The target is a BppU N-terminal domain-containing protein from an uncultured Caudovirales phage, possibly just one domain of it: MSLNFSHIKADTFDQVNFELKINDVAKNLTGAIIRMQLRTNADNVTPALSLTSVGSAGITITSPTAGLFRINTQIIDIPVYDYEYDIEIKFADNTVKTYVQGIFSITQEITR

The starting binder is a nanobody of 126 residues: EVQLQASGGGLVQAGGSLRLSCAASGRTFGIKIWAWFRQAPGKEREFVTAIIGGAELRSYTDSVKGRFTISRDNAKNTVYLEMNSLKPEDTAVYYCATSTSNNVLEVKETGIYDYWGQGTQVTVSS

The two are predicted to dock like this:
Amino acid sequence: MSLNFSHIKADTFDQVNFELKINDVAKNLTGAIIRMQLRTNADNVTPALSLTSVGSAGITITSPTAGLFRINTQIIDIPVYDYEYDIEIKFADNTVKTYVQGIFSITQEITR
Amino acid sequence: EVQLQASGGGLVQAGGSLRLSCAASGRTFGIKIWAWFRQAPGKEREFVTAIIGGAELRSYTDSVKGRFTISRDNAKNTVYLEMNSLKPEDTAVYYCATSTSNNVLEVKETGIYDYWGQGTQVTVSS
């Protein structure tokens, strides 16, 4: 049975570590920029959440030559909604790839 | 519906290696995430690693990063867990799981996984 899964508003989001490999070879992330944005819909010009590896602002490239990065531990305190999101990597050669897109749901906390 | 069969567990000395397999059958169309979890006696089931979609994106918990490698063989609808430099604390029942969810930021949460294998025992002796 499939269960909808979500993150409770204002809870700590525990870090998620990622490794990127192409044909089982680590993808070099030296000079890359990783961004993740959550939006209420395609027409919304302002994201509800914007994370970037620039300045380690929500995303950290932990070992570029090994293809390692993470979404940092952080409090996610944005309004309750089912957001659309993606994770995009711009490589040093200016190639841009979107690796993930989907729905990230924020639900109301009960204890306040 | 999807049936998952995990295998390849066993008894191994510390520092040794094992390769686990998880074969899927049934309606495997639409699987986005393949994951391994483990459960030691008296402990909660915990996330080990995942491989996402057709992309080369993989996730690992800190304690296994650098030692465990997840891979997938699309032709066989099978994922593998290569476990190297095994430690006694790796002793657990290992479960594979699949999800049709795109919610990769929640890969560590058991609730996103639609189907689970029955598990395979890994025992690491000192």
């Amino acid at each position: 049975m499939s269960l909808n899964f979500s993150h409770i508003k204002a809870d700590t989001f525990d870090q998620v570590n990622f490794e990127l490999k192409i044909n089982d070879v680590a993808k070099n992330l030296t000079g890359a920029i990783i961004r993740m944005q959550l939006r209420t819909n395609a027409d919304n010009v302002t994201p509800a959440l914007s994370l970037t590896s620039v300045g380690s602002a929500g995303i950290t490239i932990t070992s570029p030559t090994a293809g390692l990065f993470r979404i940092n531990t952080q409090i996610i305190d944005i309004p309750v909604y089912d957001y659309e999101y993606d994770i995009e990597i711009k490589f040093a050669d200016n190639t841009v790839k979107t690796y993930v897109q989907g729905i990230f749901s924020i639900t109301q906390e009960i204890t306040r | 519906e999807v049936q998952l069969q995990a295998s390849g567990g066993g008894l191994v000395q510390a520092g040794g290696s094992l390769r686990l397999s998880c074969a899927a059958s049934g309606r495997t169309f639409g699987i986005k995430i393949w994951a391994w979890f483990r459960q030691a006696p008296g402990k909660e089931r915990e996330f080990v690693t995942a491989i996402i979609g057709g992309a080369e994106l993989r996730s690992y918990t800190d304690s296994v990063k650098g030692r465990f490698t997840i891979s997938r063989d699309n032709a066989k609808n099978t994922v593998y867990l290569e476990m190297n430099s095994l430690k006694p604390e790796d002793t657990a029942v290992y479960y594979c799981a699949t999800s049709t969810s795109n919610n990769v930021l929640e890969v560590k949460e058991t609730g996103i996984y639609d189907y689970w294998g029955q598990g395979t025992q890994v025992t690491v002796s000192s």

Residues are numbered sequentially along each chain, not by an antibody scheme. All structures and outcomes here come from computation rather than measurement.

The site consists mostly of target strands. The binder's CDR2 loop runs alongside one of them, with Glu56 and Arg58 forming backbone hydrogen bonds to target Lys21 and Glu19, while framework residues Tyr60 and Asp62 bond to target Asn17. The CDR3 loop covers a largely hydrophobic surface that includes target Phe13, Met36, Tyr85 and Phe104, and extends to Phe5 in a loop near the target's N-terminus. Each step is compared with the reference, the best design so far, which is initially the starting nanobody.

The first step is Lys108Pro, in CDR3. Relative to the reference, it is predicted to weaken the interaction. Lys108 donates a hydrogen bond to the backbone of target Gln15, whereas the variant has no reliable bound pose. Proline cannot donate that bond and also restricts the backbone, so either effect could contribute.

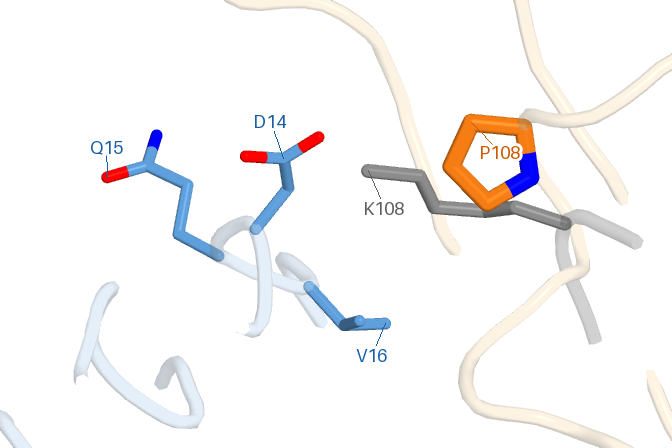
Lys108Pro beside target Asp14, Gln15 and Val16, with the old side chain gray, the new one orange and target residues blue. These views use one predicted model apiece and draw its polar contacts as dashes; the text goes by what most predictions agree on, which may be fewer bonds.

Next comes Asn103Phe, also in CDR3, and the computed verdict is that it destabilizes binding. The binder's Asn103 hydrogen-bonds to the backbone of target Ile103 and rests against target Phe104. With phenylalanine, the binder's placement becomes uncertain. An aromatic neighbour may seem to invite another ring, but this one needs more room and lacks asparagine's polar amide.

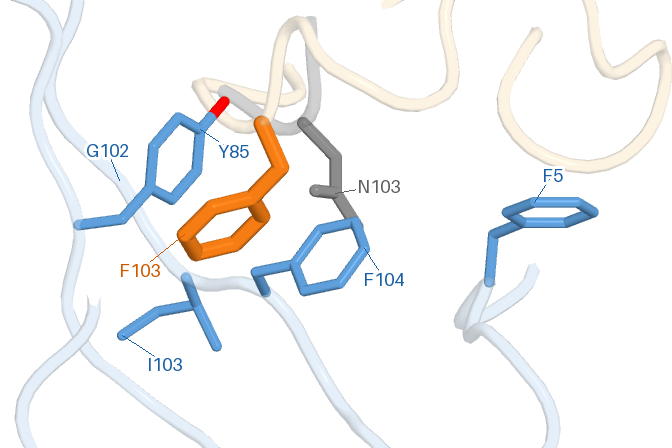
Asn103Phe laid onto the earlier pose, near target Tyr85, Ile103 and Phe104.

Asn103Ile, by prediction, may render the binder less potent at binding than the reference. Isoleucine is closer to asparagine in size, yet it too leaves the pose unresolved. Since both hydrophobic replacements fall short, the amide, or the loop shape that asparagine allows, probably matters more than bulk alone.

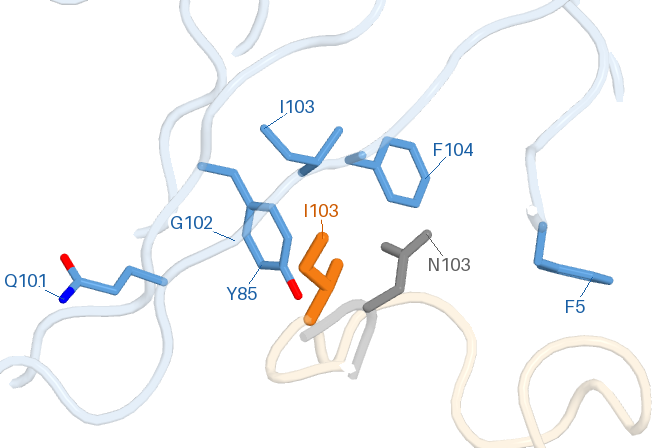
Asn103Ile laid onto the earlier pose, near target Tyr85, Gln101, Ile103 and Phe104.

The Leu105Pro variant looks like a worse binder than the reference in the model. Leu105 sits at the heart of the CDR3 contact, among target Phe13, Met36, Ile71, Tyr85 and Phe104. No dependable complex emerges with proline, which would reach less far into this hydrophobic pocket and could distort the loop.

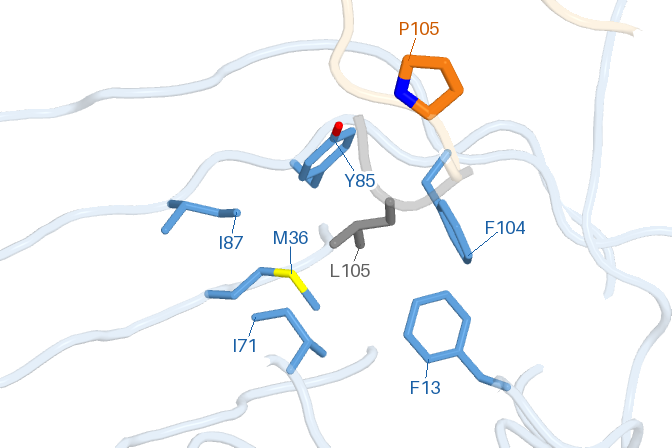
Leu105Pro laid onto the earlier pose, among target Phe13, Met36, Ile71, Tyr85 and Phe104.

The binder bearing Lys108Arg is expected to engage the target less tightly than the reference does. Arginine keeps the positive charge and could in principle still bond to the backbone of target Gln15, but the variant cannot be placed with confidence. Charge alone seems insufficient here, and lysine's slimmer tip may fit better.

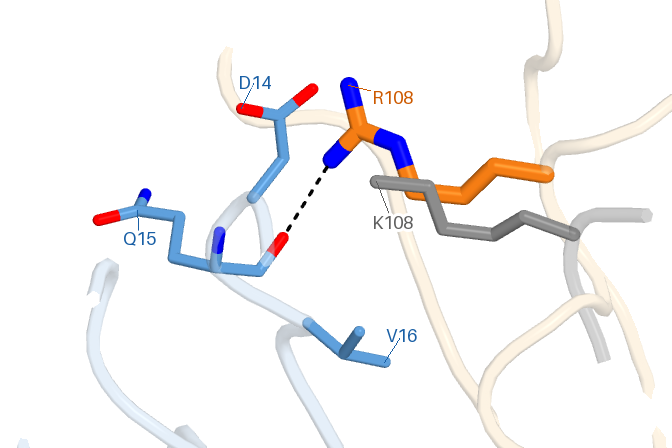
Lys108Arg beside target Asp14, Gln15 and Val16.

Leu57Ile, in CDR2, makes the predicted interaction weaker than that of the reference. Leu57 lies against target Phe18 and Phe69, while its isomer gives no trustworthy pose. Isoleucine is similarly hydrophobic but branches closer to the backbone, which suggests that shape matters against these rings.

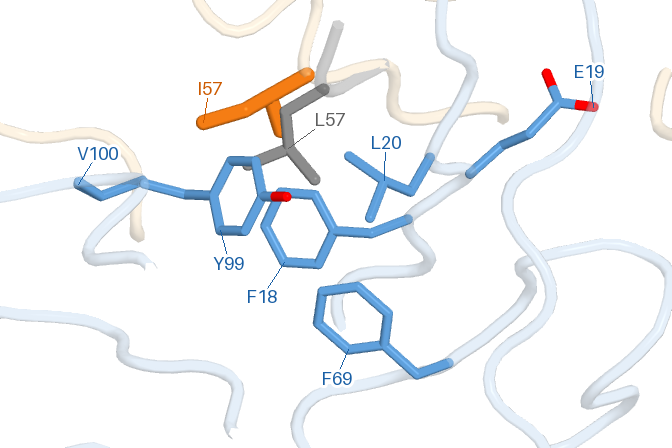
Leu57Ile laid onto the earlier pose, near target Phe18, Leu20 and Phe69.

Back in CDR3, Leu105Phe is computed to be destabilizing for binding. Leucine's pocket is lined by the rings of target Phe13, Tyr85 and Phe104, but adding another ring leaves the binding mode in doubt. Taken with the proline result, this points to a pocket that needs a particular fit as well as a nonpolar occupant.

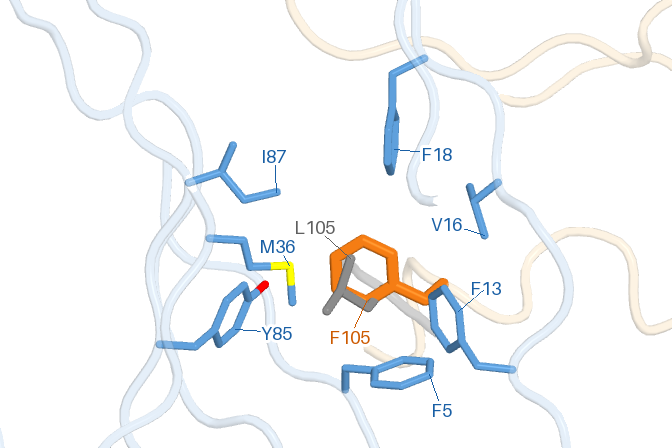
Leu105Phe among target Phe13, Phe18, Met36 and Tyr85.

Leu57Tyr may leave the binder less potent than the reference, according to the prediction. Tyrosine could conceivably stack on target Phe18 or Phe69, where leucine sits, but no convincing arrangement appears. Its rigid ring and polar hydroxyl may be hard to accommodate. The starting design remains the reference.

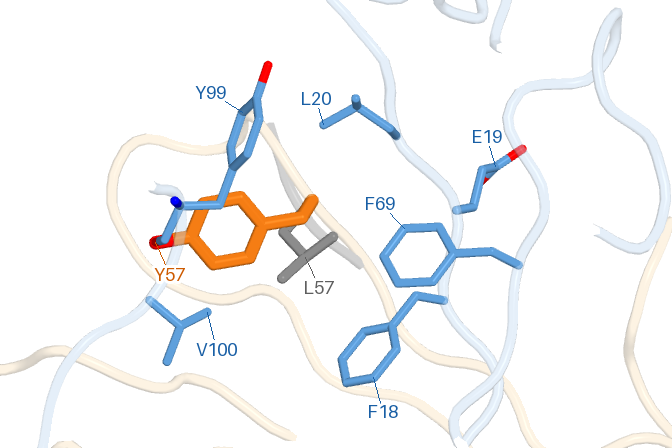
Leu57Tyr laid onto the earlier pose, near target Phe18, Phe69 and Tyr99.

The Ile112Leu variant, changed in CDR3, looks like a far better binder than the reference in the model. Ile112 rests on target Phe5, whereas leucine only grazes it. Elsewhere, binder Glu56 gains a salt bridge to target Lys97, and binder Asn103 loses its bond to the backbone of target Ile103. The local contact does not explain so large a gain. Moving the branch point away from the backbone may let the loop, and with it the whole binder, settle differently. Ile112Leu is carried forward in the new reference.

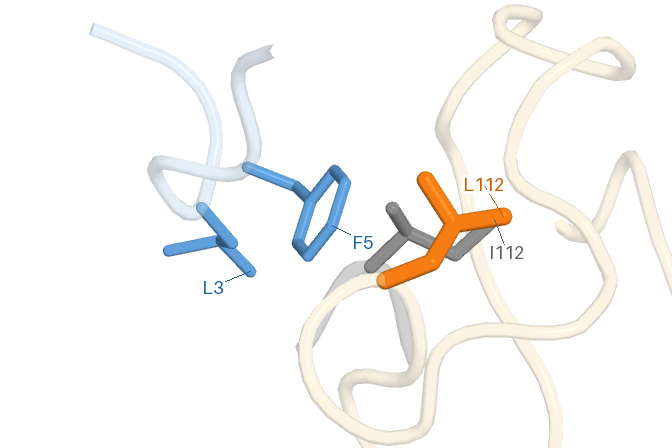
Ile112Leu beside target Leu3 and Phe5.

Leu57Ile is now tried on this background, and the resulting binder is predicted to engage the target far less tightly than the reference. Leucine's contact with target Phe18 and Phe69 again gives way to an uncertain pose. The apparent preference for leucine's shape in CDR2 thus survives the change in CDR3.

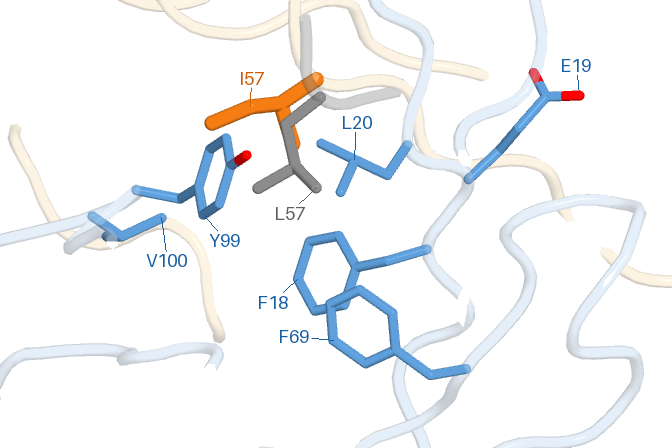
Leu57Ile laid onto the earlier pose, with target Phe18, Leu20, Phe69 and Val100.

Relative to the reference, Ile52Arg in CDR2 makes the computed interaction much weaker. In the reference, Ile52 joins Leu57 against target Phe18. The arginine variant finds no reliable placement, plausibly because a long, charged side chain is costly to bury against a nonpolar ring.

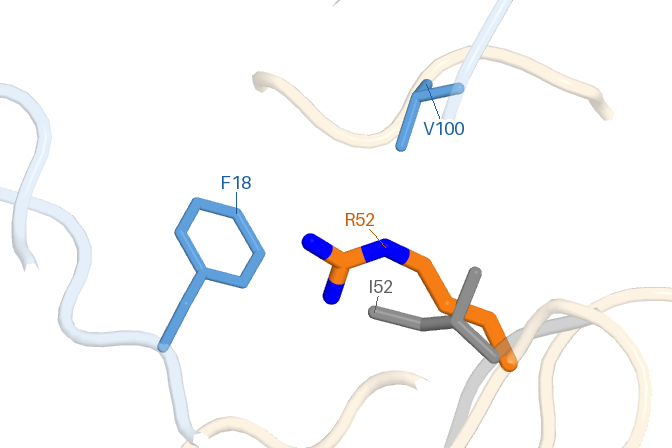
Ile52Arg laid onto the earlier pose, near target Phe18 and Val100.

For Arg58Lys, in the same loop, the predicted verdict is a large destabilization of binding. Arg58 pairs its backbone with target Glu19, lies along target Lys21 and forms a salt bridge with target Asp24. Lysine preserves the charge, yet the complex becomes poorly defined. Arginine's longer reach and broad guanidinium group may be what the bridge requires.

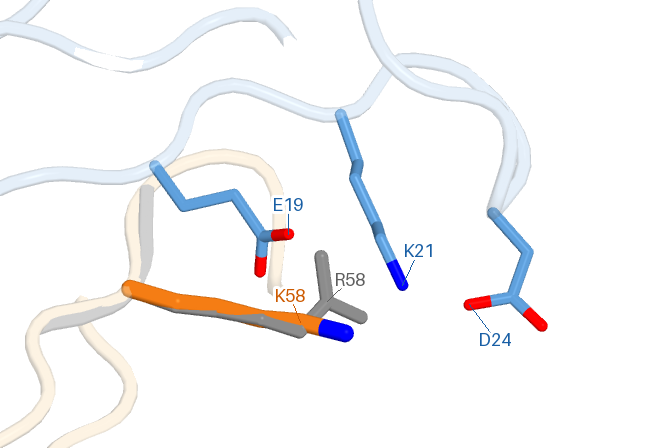
Arg58Lys laid onto the earlier pose, beside target Glu19, Lys21 and Asp24.

Leu105Arg is expected to render the binder far less potent at binding than the reference. Leucine nestles among target Phe13, Met36, Tyr85 and Phe104, and no credible pose is found with arginine. These neighbours offer no opposite charge, so the cost of stripping water from arginine probably adds to a mismatch in shape.

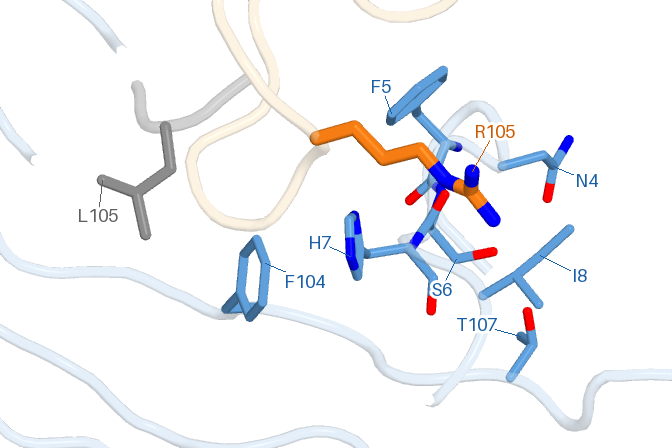
Leu105Arg laid onto the earlier pose, near target Phe5, Ser6, His7 and Phe104.

The Glu106Tyr variant, at the next CDR3 position, looks like a better binder than the reference in the prediction. Glutamate lies against target Phe5 and Phe104, and tyrosine keeps those contacts while also reaching target Ser6. An aromatic ring probably suits these phenylalanines better than a carboxylate does.

Nearby hydrogen bonds shift as well. Target Tyr85 loses its bond to the backbone of binder Asn102 but gains bonds to binder Asn103 and the backbone of Leu105, and Asn103 recovers its bond to the backbone of target Ile103. Glu106Tyr joins Ile112Leu in the reference.

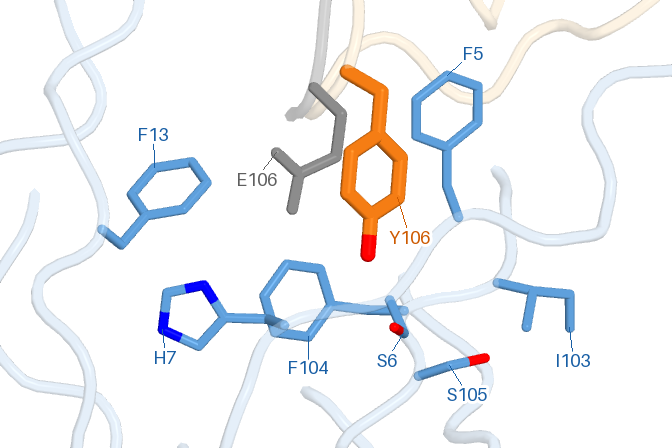
Glu106Tyr beside target Phe5, Ser6 and Phe104.

The binder bearing Glu56Asp, in CDR2, is modelled to engage the target about as tightly as the reference does. Aspartate retains the backbone bond to target Lys21, the contact with target Ile22 and the salt bridge to target Lys97. The shorter acid apparently does the same job, and the reference keeps Glu56.

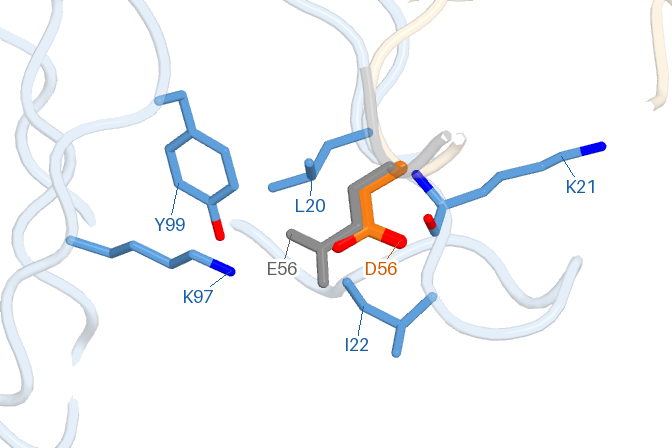
Glu56Asp beside target Lys21, Ile22 and Lys97.

Lys108Pro, applied to the current reference, makes the predicted interaction far weaker. Lysine's bond to the backbone of target Gln15 disappears, and proline makes no lasting contact in its place. Binder Glu56 also loses its salt bridge to target Lys97, and binder Asn103 its bond to target Tyr85. These distant losses suggest that constraining CDR3 here disturbs how the whole binder sits. The change is not kept.

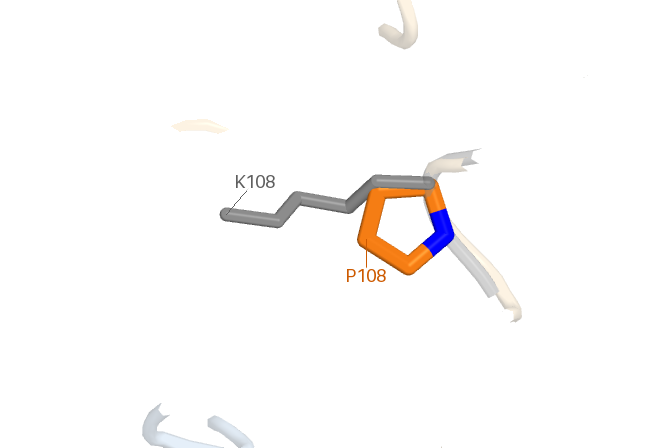
Lys108Pro with the old binder laid onto the new pose, and no target residue close enough to be drawn.

The best design overall carries Glu106Tyr and Ile112Leu. It is predicted to bind far better than the start, with moderate confidence in the modelled interface. Its sequence is: EVQLQASGGGLVQAGGSLRLSCAASGRTFGIKIWAWFRQAPGKEREFVTAIIGGAELRSYTDSVKGRFTISRDNAKNTVYLEMNSLKPEDTAVYYCATSTSNNVLYVKETGLYDYWGQGTQVTVSS

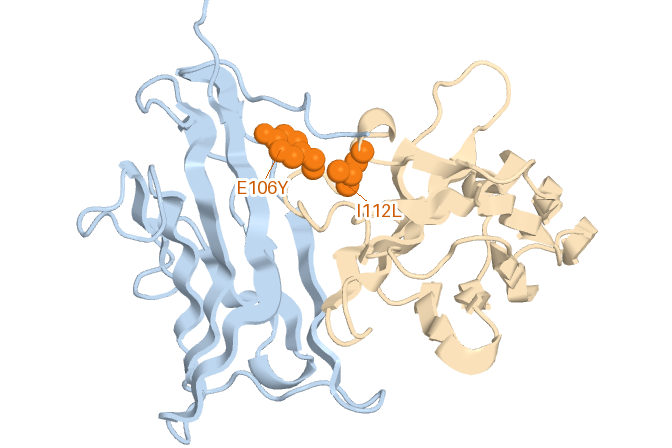
The final complex, with the target pale blue, the binder pale orange and the side chains of Tyr106 and Leu112 as orange spheres.

The predictions favor a binder that pairs CDR2 with the target strand around Glu19 and Lys21 while CDR3 fills the neighbouring hydrophobic surface. In CDR2, they favor keeping nonpolar Ile52 and Leu57 against target Phe18, Arg58 for target Asp24, and either acid at position 56 for target Lys97. In CDR3, they favor Asn103 and Lys108 for hydrogen bonds to the target backbone, Leu105 in the pocket by target Phe13 and Tyr85, and an aromatic Tyr106 with Leu112 beside target Phe5.

They argue against arginine at the binder's hydrophobic positions 52 and 105, proline at 105 or 108, rings at 57 or 105, and hydrophobic replacements at 103. Even the conservative changes Leu57Ile, Arg58Lys and Lys108Arg are disfavored, so at those positions this target appears to want a specific side-chain shape as well as suitable chemistry.